The starting design is an antibody Fv that sits across a helix and neighbouring loops of a PepSY domain-containing protein from unclassified Caldilineaceae. The structures and binding changes here all come from computational prediction, not from the lab.

Target: MDGLQAVVTAKKQALKYFSDEGIRRLGLEELRYDENKNRWHVTLNFDLYLEDMDIFEAQPRKTKNIIVNDENGELVAIEDGTLK

Starting Fv: VH: DVQLQESGPSLVKPSQTLSLTCSVTGDSVTRGAWSWIRKFPGNRLEYMGFVTKKGNSFYNPSLKSRISITRDTSKNQYYLDLNSVTTEDTATYYCANGLLYYWGQGTLVTVSA VL: DIVLTQSPATLSVTPGNSVSLSCRASQSVDMILHWYQQKSHESPRLLIKYAFIRESGIPSRFSGSGSGTDFTLSINSVETEDFGMYFCQQVSENGVTFGGGTKLEIK

This is the structural model for those sequences.
């Protein structure tokens, strides 16, 4: 897959994983390819609805690293994106 | 499982305050956000507002001068008050969780002289 | 406000046939669009979250697609219990709005 496809795939995986918590303002922070393992590392940032209800305007954003397989787009891992 | 149930009067006179209660079971009202939605005759849905996990309220701007959404944590309930109603406020009123994934059964409120 | 326009307003179908319901947004809502079913005398029932995620307990004949401004709810092989109203709903910084609905009725 190319980088655009990897970003779309990662966004869909994040939506699936966090749909019960509610995602808003889903954005791309960083995109990196791991040639050794043939994996895309897509760093996304977003708001979680339930965690941030009281501070909509100053909500702390979540940052997650979504790791997807290059060949089939399957989710490999979701990691804390603040600890690279 | 979270369950929501609306209660209150089915008939309100114009210029009065429409007051509804939503009873929440299966979760604490303090652990989430809670919404009010209404459906007019003709199947038009309108989001009215919500009360947050911390007890702050946010309202649809079209209603902001007339609406109040509050809660009572000891009763595990939250409330809708709509002031100065007219016949155009006749609708089925629903409570729902903040994400709108779970809805109450709805209660029809008719505003008539 | 973001206006959601659903079409057609009424869709008549013979059970066993497949249908597609349209929801168009006045501006991009990305993938943050949900679909609900409401039968007579019932509350709205969540079918699809985030354009494509089927809610638990929803039959696989229901599916959703689209992003940005154009969204589709598909029902393969409509069953008699599927008749009723269908609404799309968005959440954005501008608030929460619903589409005007599509009535699915027996032909």
């Amino acid at each position: 897959m190319d980088g655009l496809q990897a970003v779309v795939t990662a966004k869909k995986q994040a939506l699936k994983y966090f749909s019960d918590e509610g995602i808003r303002r889903l954005g791309l922070e960083e995109l990196r390819y791991d040639e050794n393992k043939n994996r895309w590392h897509v760093t996304l940032n977003f708001d979680l609805y339930l965690e941030d209800m009281d501070i909509f305007e100053a909500q702390p954003r979540k940052t997650k690293n979504i790791i997807v397989n290059d060949e089939n787009g399957e989710l490999v891992a979701i990691e804390d994106g603040t600890l690279k | 499982d979270v369950q929501l149930q609306e209660s209150g009067p089915s008939l309100v006179k114009p210029s009065q305050t429409l007051s509804l209660t939503c009873s929440v079971t299966g979760d604490s009202v303090t652990r989430g956000a809670w919404s009010w939605i209404r459906k007019f005759p003709g199947n038009r849905l309108e989001y009215m507002g919500f009360v947050t996990k911390k007890g702050n309220s946010f309202y649809n701007p079209s209603l902001k001068s007339r609406i109040s959404i509050t809660r009572d944590t000891s009763k595990n309930q939250y409330y809708l008050d709509l002031n100065s109603v007219t016949t155009e406020d006749t609708a089925t009123y629903y409570c729902a969780n903040g994400l709108l994934y779970y809805w109450g059964q709805g209660t029809l409120v008719t505003v008539s002289a | 406000d973001i206006v959601l326009t659903q079409s057609p307003a009424t869709l008549s179908v013979t059970p066993g046939n497949s249908v597609s319901l349209s929801c168009r947004a006045s501006q991009s809502v990305d993938m943050i669009l949900h679909w609900y079913q409401q039968k007579s005398h019932e509350s709205p029932r969540l079918l699809i979250k985030y354009a494509f995620i089927r809610e638990s307990g929803i039959p696989s004949r229901f599916s959703g697609s689209g992003s940005g401004t154009d969204f589709t709810l598909s029902i393969n092989s409509v069953e008699t219990e599927d008749f009723g109203m269908y609404f799309c709903q968005q959440v954005s910084e501008n608030g929460v709005t619903f589409g005007g609905g599509t009535k699915l009725e027996i032909k």

Numbering is sequential along each chain; H: and L: mark heavy and light chain residues, and target residues have no prefix. L:M31, L:Y50, L:F52 and L:I53 cover the helix around L15, while L:K49 pairs with D20. H:L99 lies against G22 and Y49, and H:A33, H:F50 and H:T52 gather around the loop residue M53. This is the first baseline.

The H:T52Y, L:I53W mutant should bind far less avidly than the baseline. H:T52 rested against M53, and L:I53 against L15 and K16. The mutant cannot be reliably docked, so crowding by either new ring is only a guess.

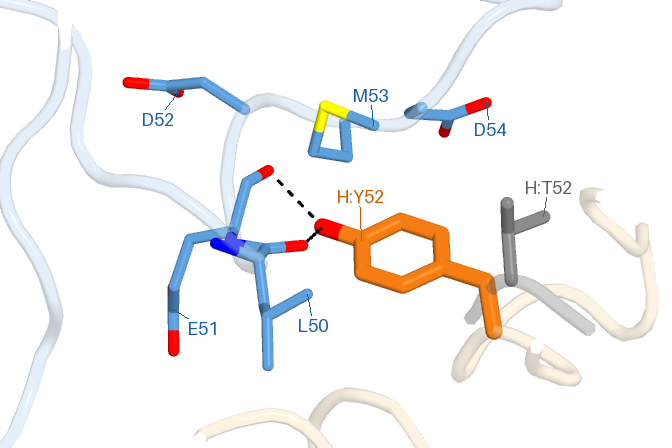
H:T52Y beside target residues L50 to D54, with the old side chain gray, the new one orange and the target's residues blue. The close-ups each come from a single predicted structure, whose polar contacts are dashed; some don't hold up in repeat predictions, and the text doesn't count them.

With H:G55S and L:D30A, predicted engagement is reduced. H:G55 had no lasting contact and L:D30 only grazed L26. Those contacts do not explain the loss, and the mutant's position is uncertain.

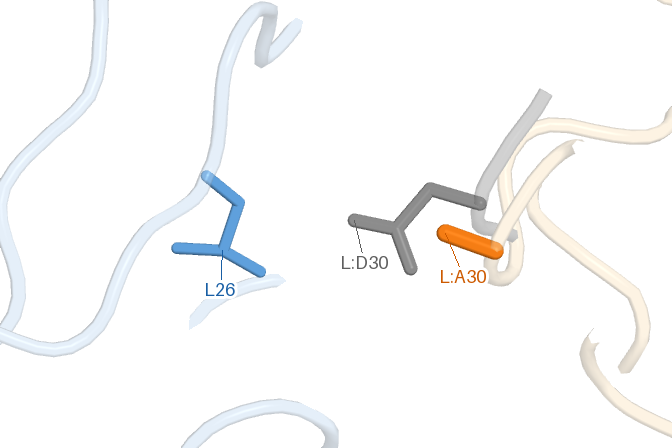
L:D30A near L26.

H:G55D with L:K49M leaves the modelled hold much looser, with no dependable placement. The framework residue L:K49 hydrogen-bonded to S19 and formed a salt bridge with D20. Methionine can do neither, although replacing the glycine in CDR-H2 again may also matter.

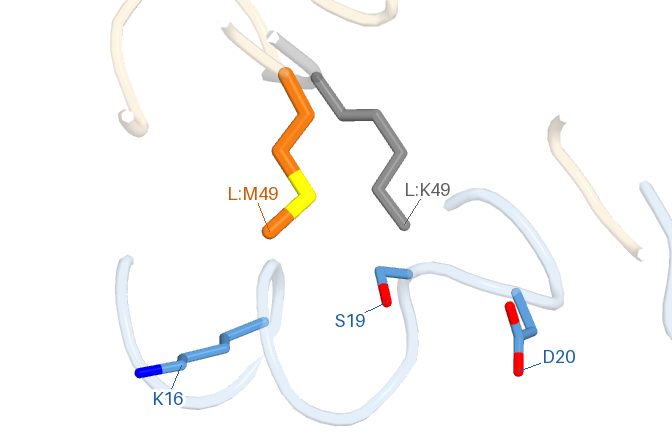
L:K49M with K16, S19 and D20.

H:F58Y with H:L99R is predicted to make little difference to binding. H:Y58 trades a brush with M53 for contact with F56. In CDR-H3, the arginine gives up leucine's contacts with G22 and Y49, lies along D20 and E51, and hydrogen-bonds to the backbone of D20 and L50. Hydrogen bonds to S19 and the H:K54 contact with D54 disappear, perhaps cancelling the gains. The baseline stays.

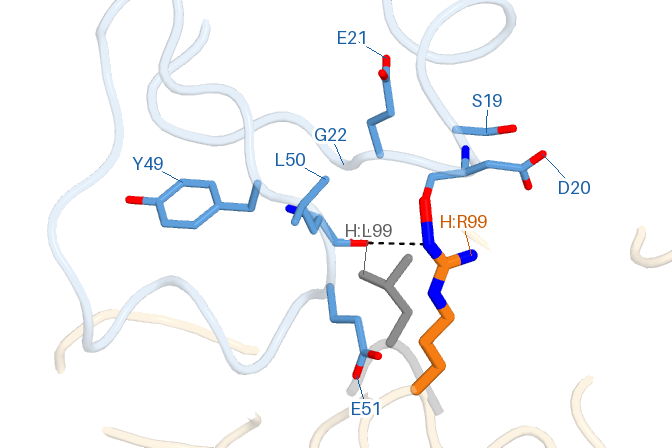
H:L99R among S19 to G22 and Y49 to E51.

When you put H:A33K and L:S92D into the binder, predicted affinity rises. Where alanine met M53, the CDR-H1 lysine lies against Y49 and hydrogen-bonds to the backbone of L50 and M53, while its own backbone bonds to E51. A long, positive side chain plausibly suits this acidic loop. H:F50 and H:T52 leave M53, and L:D92 loses serine's faint contact with R24. Neither substitution is tested alone; both enter the baseline.

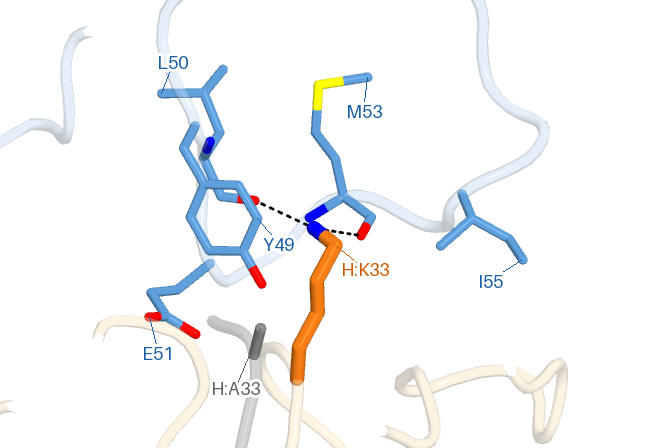
H:A33K with Y49, L50, E51, M53 and I55.

The H:T52L mutant should bind less avidly than this new baseline. The CDR-H2 threonine now both touches D54 and hydrogen-bonds to it. Leucine keeps the contact but has no hydroxyl to offer the aspartate, which likely accounts for the loss.

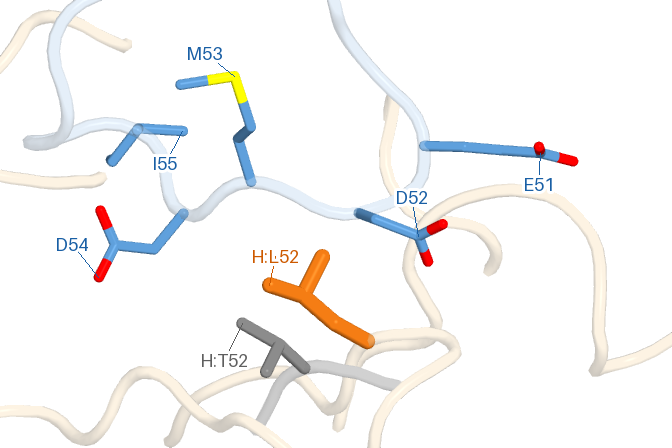
H:T52L beside E51 to I55.

For H:T52S with L:A51V, computed engagement is reduced. Serine keeps the hydrogen bond to D54 but loses the close fit, so threonine may be valued for supplying both in a small volume. The valine could also be responsible: position L:51 stays off the target, yet L:M31 loses K11 and K12, and L:F52 loses K16.

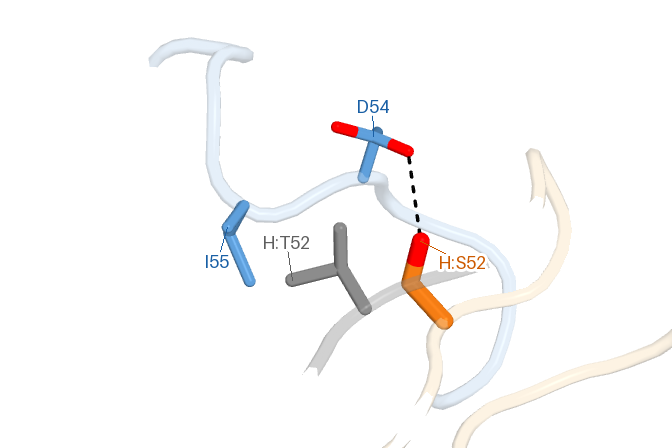
H:T52S with D54 and I55.

H:K54S with L:N94L leaves the predicted hold as it was, and neither is kept. H:K54 lay against D54 and formed a salt bridge with E57, whereas serine only skims D54. Position L:94 makes no stable contact either way. That salt bridge looks dispensable, unless the leucine compensates indirectly.

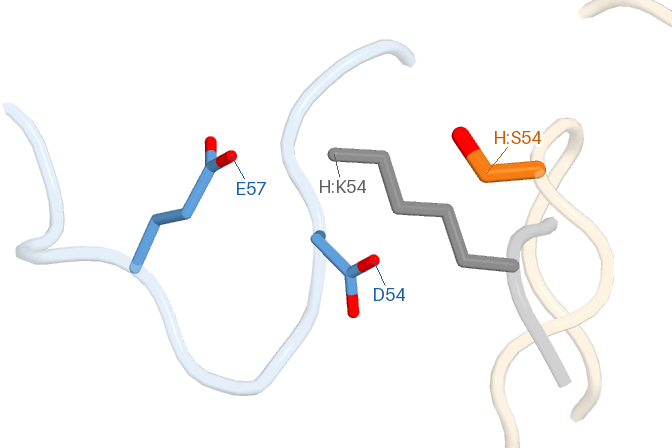
H:K54S near D54 and E57.

H:G32H with L:I53Y is expected to impair binding. The CDR-H1 glycine made a main-chain hydrogen bond with E51, which histidine loses. In CDR-L2, tyrosine keeps K16 but exchanges L15 for S19, giving up a well-matched hydrophobic contact. Either loss could be the cause.

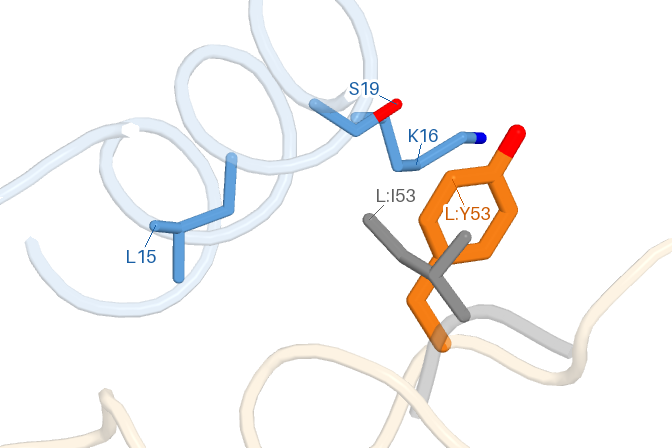
L:I53Y with L15, K16 and S19.

Put in H:F50R and H:L99I, and predicted affinity falls sharply, with no trustworthy docking. H:F50 rested on I55, a poor partner for a charge. H:L99 lay against Y49 and E51, its backbone bonded to the latter. Since this position accepted arginine earlier, any trouble from isoleucine may lie in its branching next to the backbone.

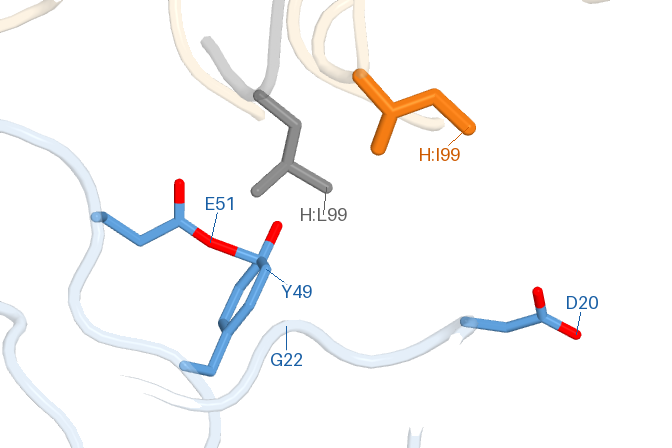
H:L99I among D20, G22, Y49 and E51.

The H:N97K, L:M31I mutant should bind far less avidly, and its orientation is unresolved. H:N97 only brushed E51, but L:M31 in CDR-L1 spanned K11, K12 and L15. The shorter, stiffer isoleucine may not cover that surface, or lysine may not fit at the base of CDR-H3.

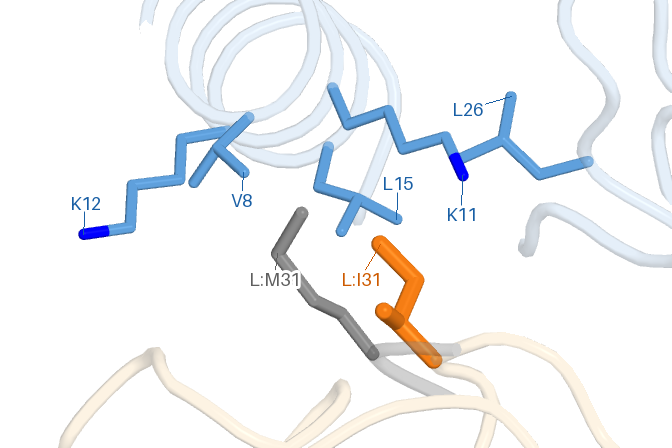
L:M31I with V8, K11, K12, L15 and L26.

With H:G98K and L:Y50W, modelled engagement is greatly reduced and no convincing complex emerges. H:G98 sat just within reach of R24, Y49 and E51, possibly with little room for a side chain. L:Y50 fitted against L15, S19, G22 and I23 and hydrogen-bonded to the I23 backbone, an arrangement the bulkier tryptophan is unlikely to reproduce.

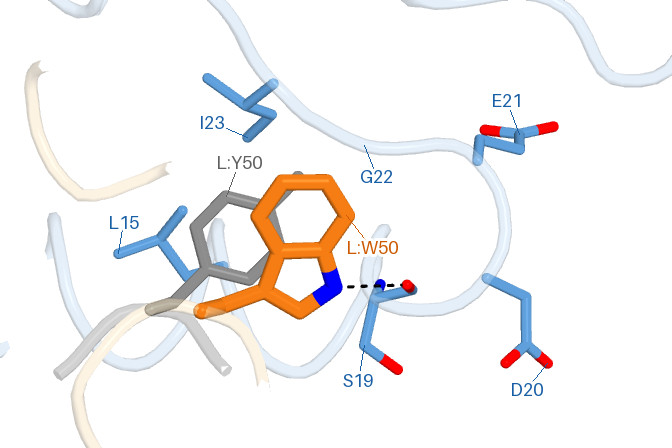
L:Y50W beside L15 and S19 to I23.

H:G98F with L:K49R leaves the predicted hold looser. Arginine keeps the D20 salt bridge and hydrogen-bonds to the S19 backbone. The phenylalanine reaches Y49, but H:K33 loses that same residue and L:V91 loses R24. This suggests that bulk at H:98 displaces its neighbours, though the arginine cannot be cleared.

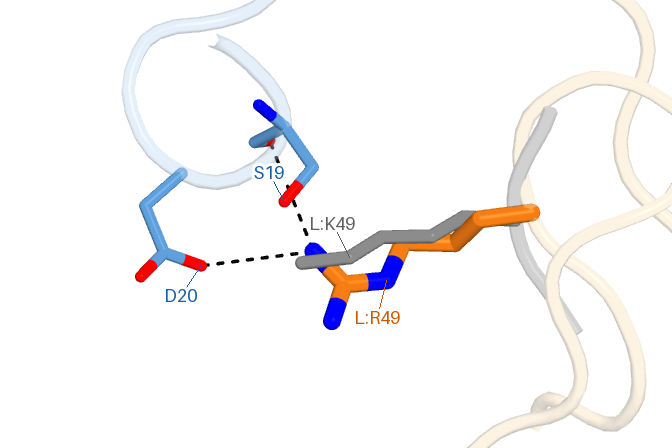
L:K49R with S19 and D20.

L:V91S with L:N94L is predicted to improve binding, and both CDR-L3 substitutions join the baseline. Serine touches R24 as valine did, and L:L94 still has no stable contact. Elsewhere H:L99 gains D20 and L:F52 loses L15. The earlier mutant carrying L:N94L showed no gain, which hints at the serine, but that mutant also carried H:K54S. The contacts offer no clear explanation.

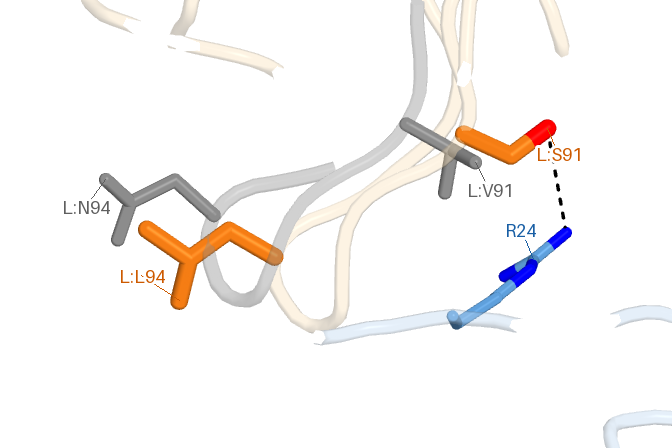
L:V91S and L:N94L near R24.

When you add H:Y101T, predicted affinity rises, and it is kept. The CDR-H3 tyrosine hydrogen-bonded to the S19 backbone; threonine makes no lasting contact, and the L:K49 salt bridge with D20 also goes. In exchange, L:D30 meets L26, L:L94 meets R24, and the L:D92 backbone bonds to R24. Removing the ring seems to let the light chain settle onto that loop.

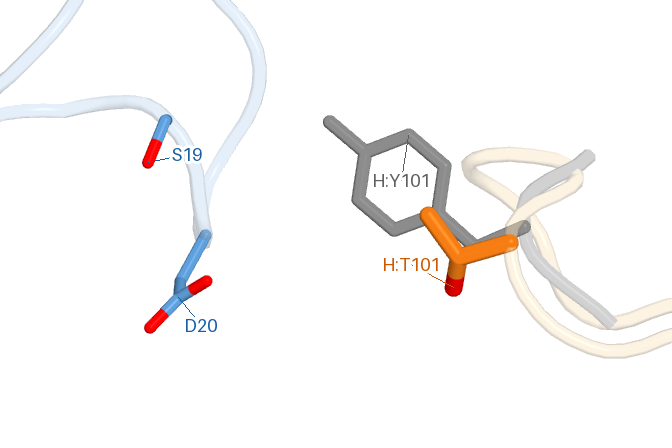
H:Y101T near S19 and D20.

This last mutant is the best overall. It carries H:A33K, H:Y101T, L:V91S, L:S92D and L:N94L, has a confidently modelled interface, and is predicted to bind far better than the start.

Final Fv: VH: DVQLQESGPSLVKPSQTLSLTCSVTGDSVTRGKWSWIRKFPGNRLEYMGFVTKKGNSFYNPSLKSRISITRDTSKNQYYLDLNSVTTEDTATYYCANGLLTYWGQGTLVTVSA VL: DIVLTQSPATLSVTPGNSVSLSCRASQSVDMILHWYQQKSHESPRLLIKYAFIRESGIPSRFSGSGSGTDFTLSINSVETEDFGMYFCQQSDELGVTFGGGTKLEIK

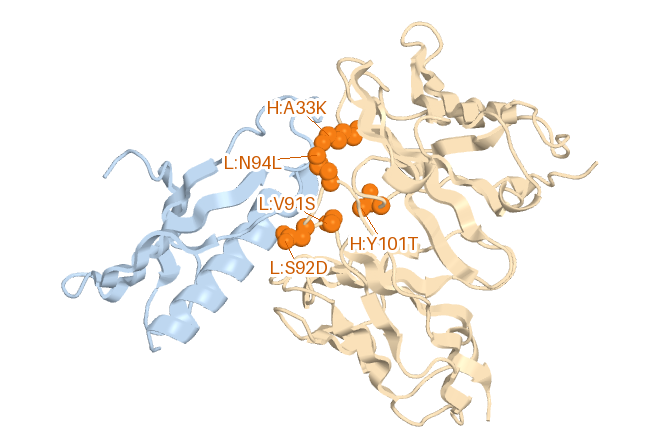
The final complex, with the target pale blue, the binder pale orange and side chains that differ from the start as orange spheres.

On the helix, the predictions favor hydrophobic side chains of the original shapes: L:M31, L:F52 and L:I53 over L15 and the aliphatic stems of K11, K12 and K16, with L:Y50 also bonding to the I23 backbone. L:K49 rests against S19 and L:D30 pairs with K11. At the R24 loop, they favor L:D92 for backbone hydrogen bonds to R24 and R25, the small L:S91, and leucine at L:94 against R24 and Y49. Around Y49 and L50, they favor a long hydrogen-bond donor, H:K33, alongside the hydrophobic H:L99.

The designs that fared best keep threonine at H:52 and glycine at H:32, H:55 and H:98, and avoid larger rings at L:50 and L:53, although most of that evidence comes from paired substitutions. At H:101, threonine is favored over tyrosine despite the lost hydrogen bond, apparently because the fit of the whole Fv matters more than that single contact.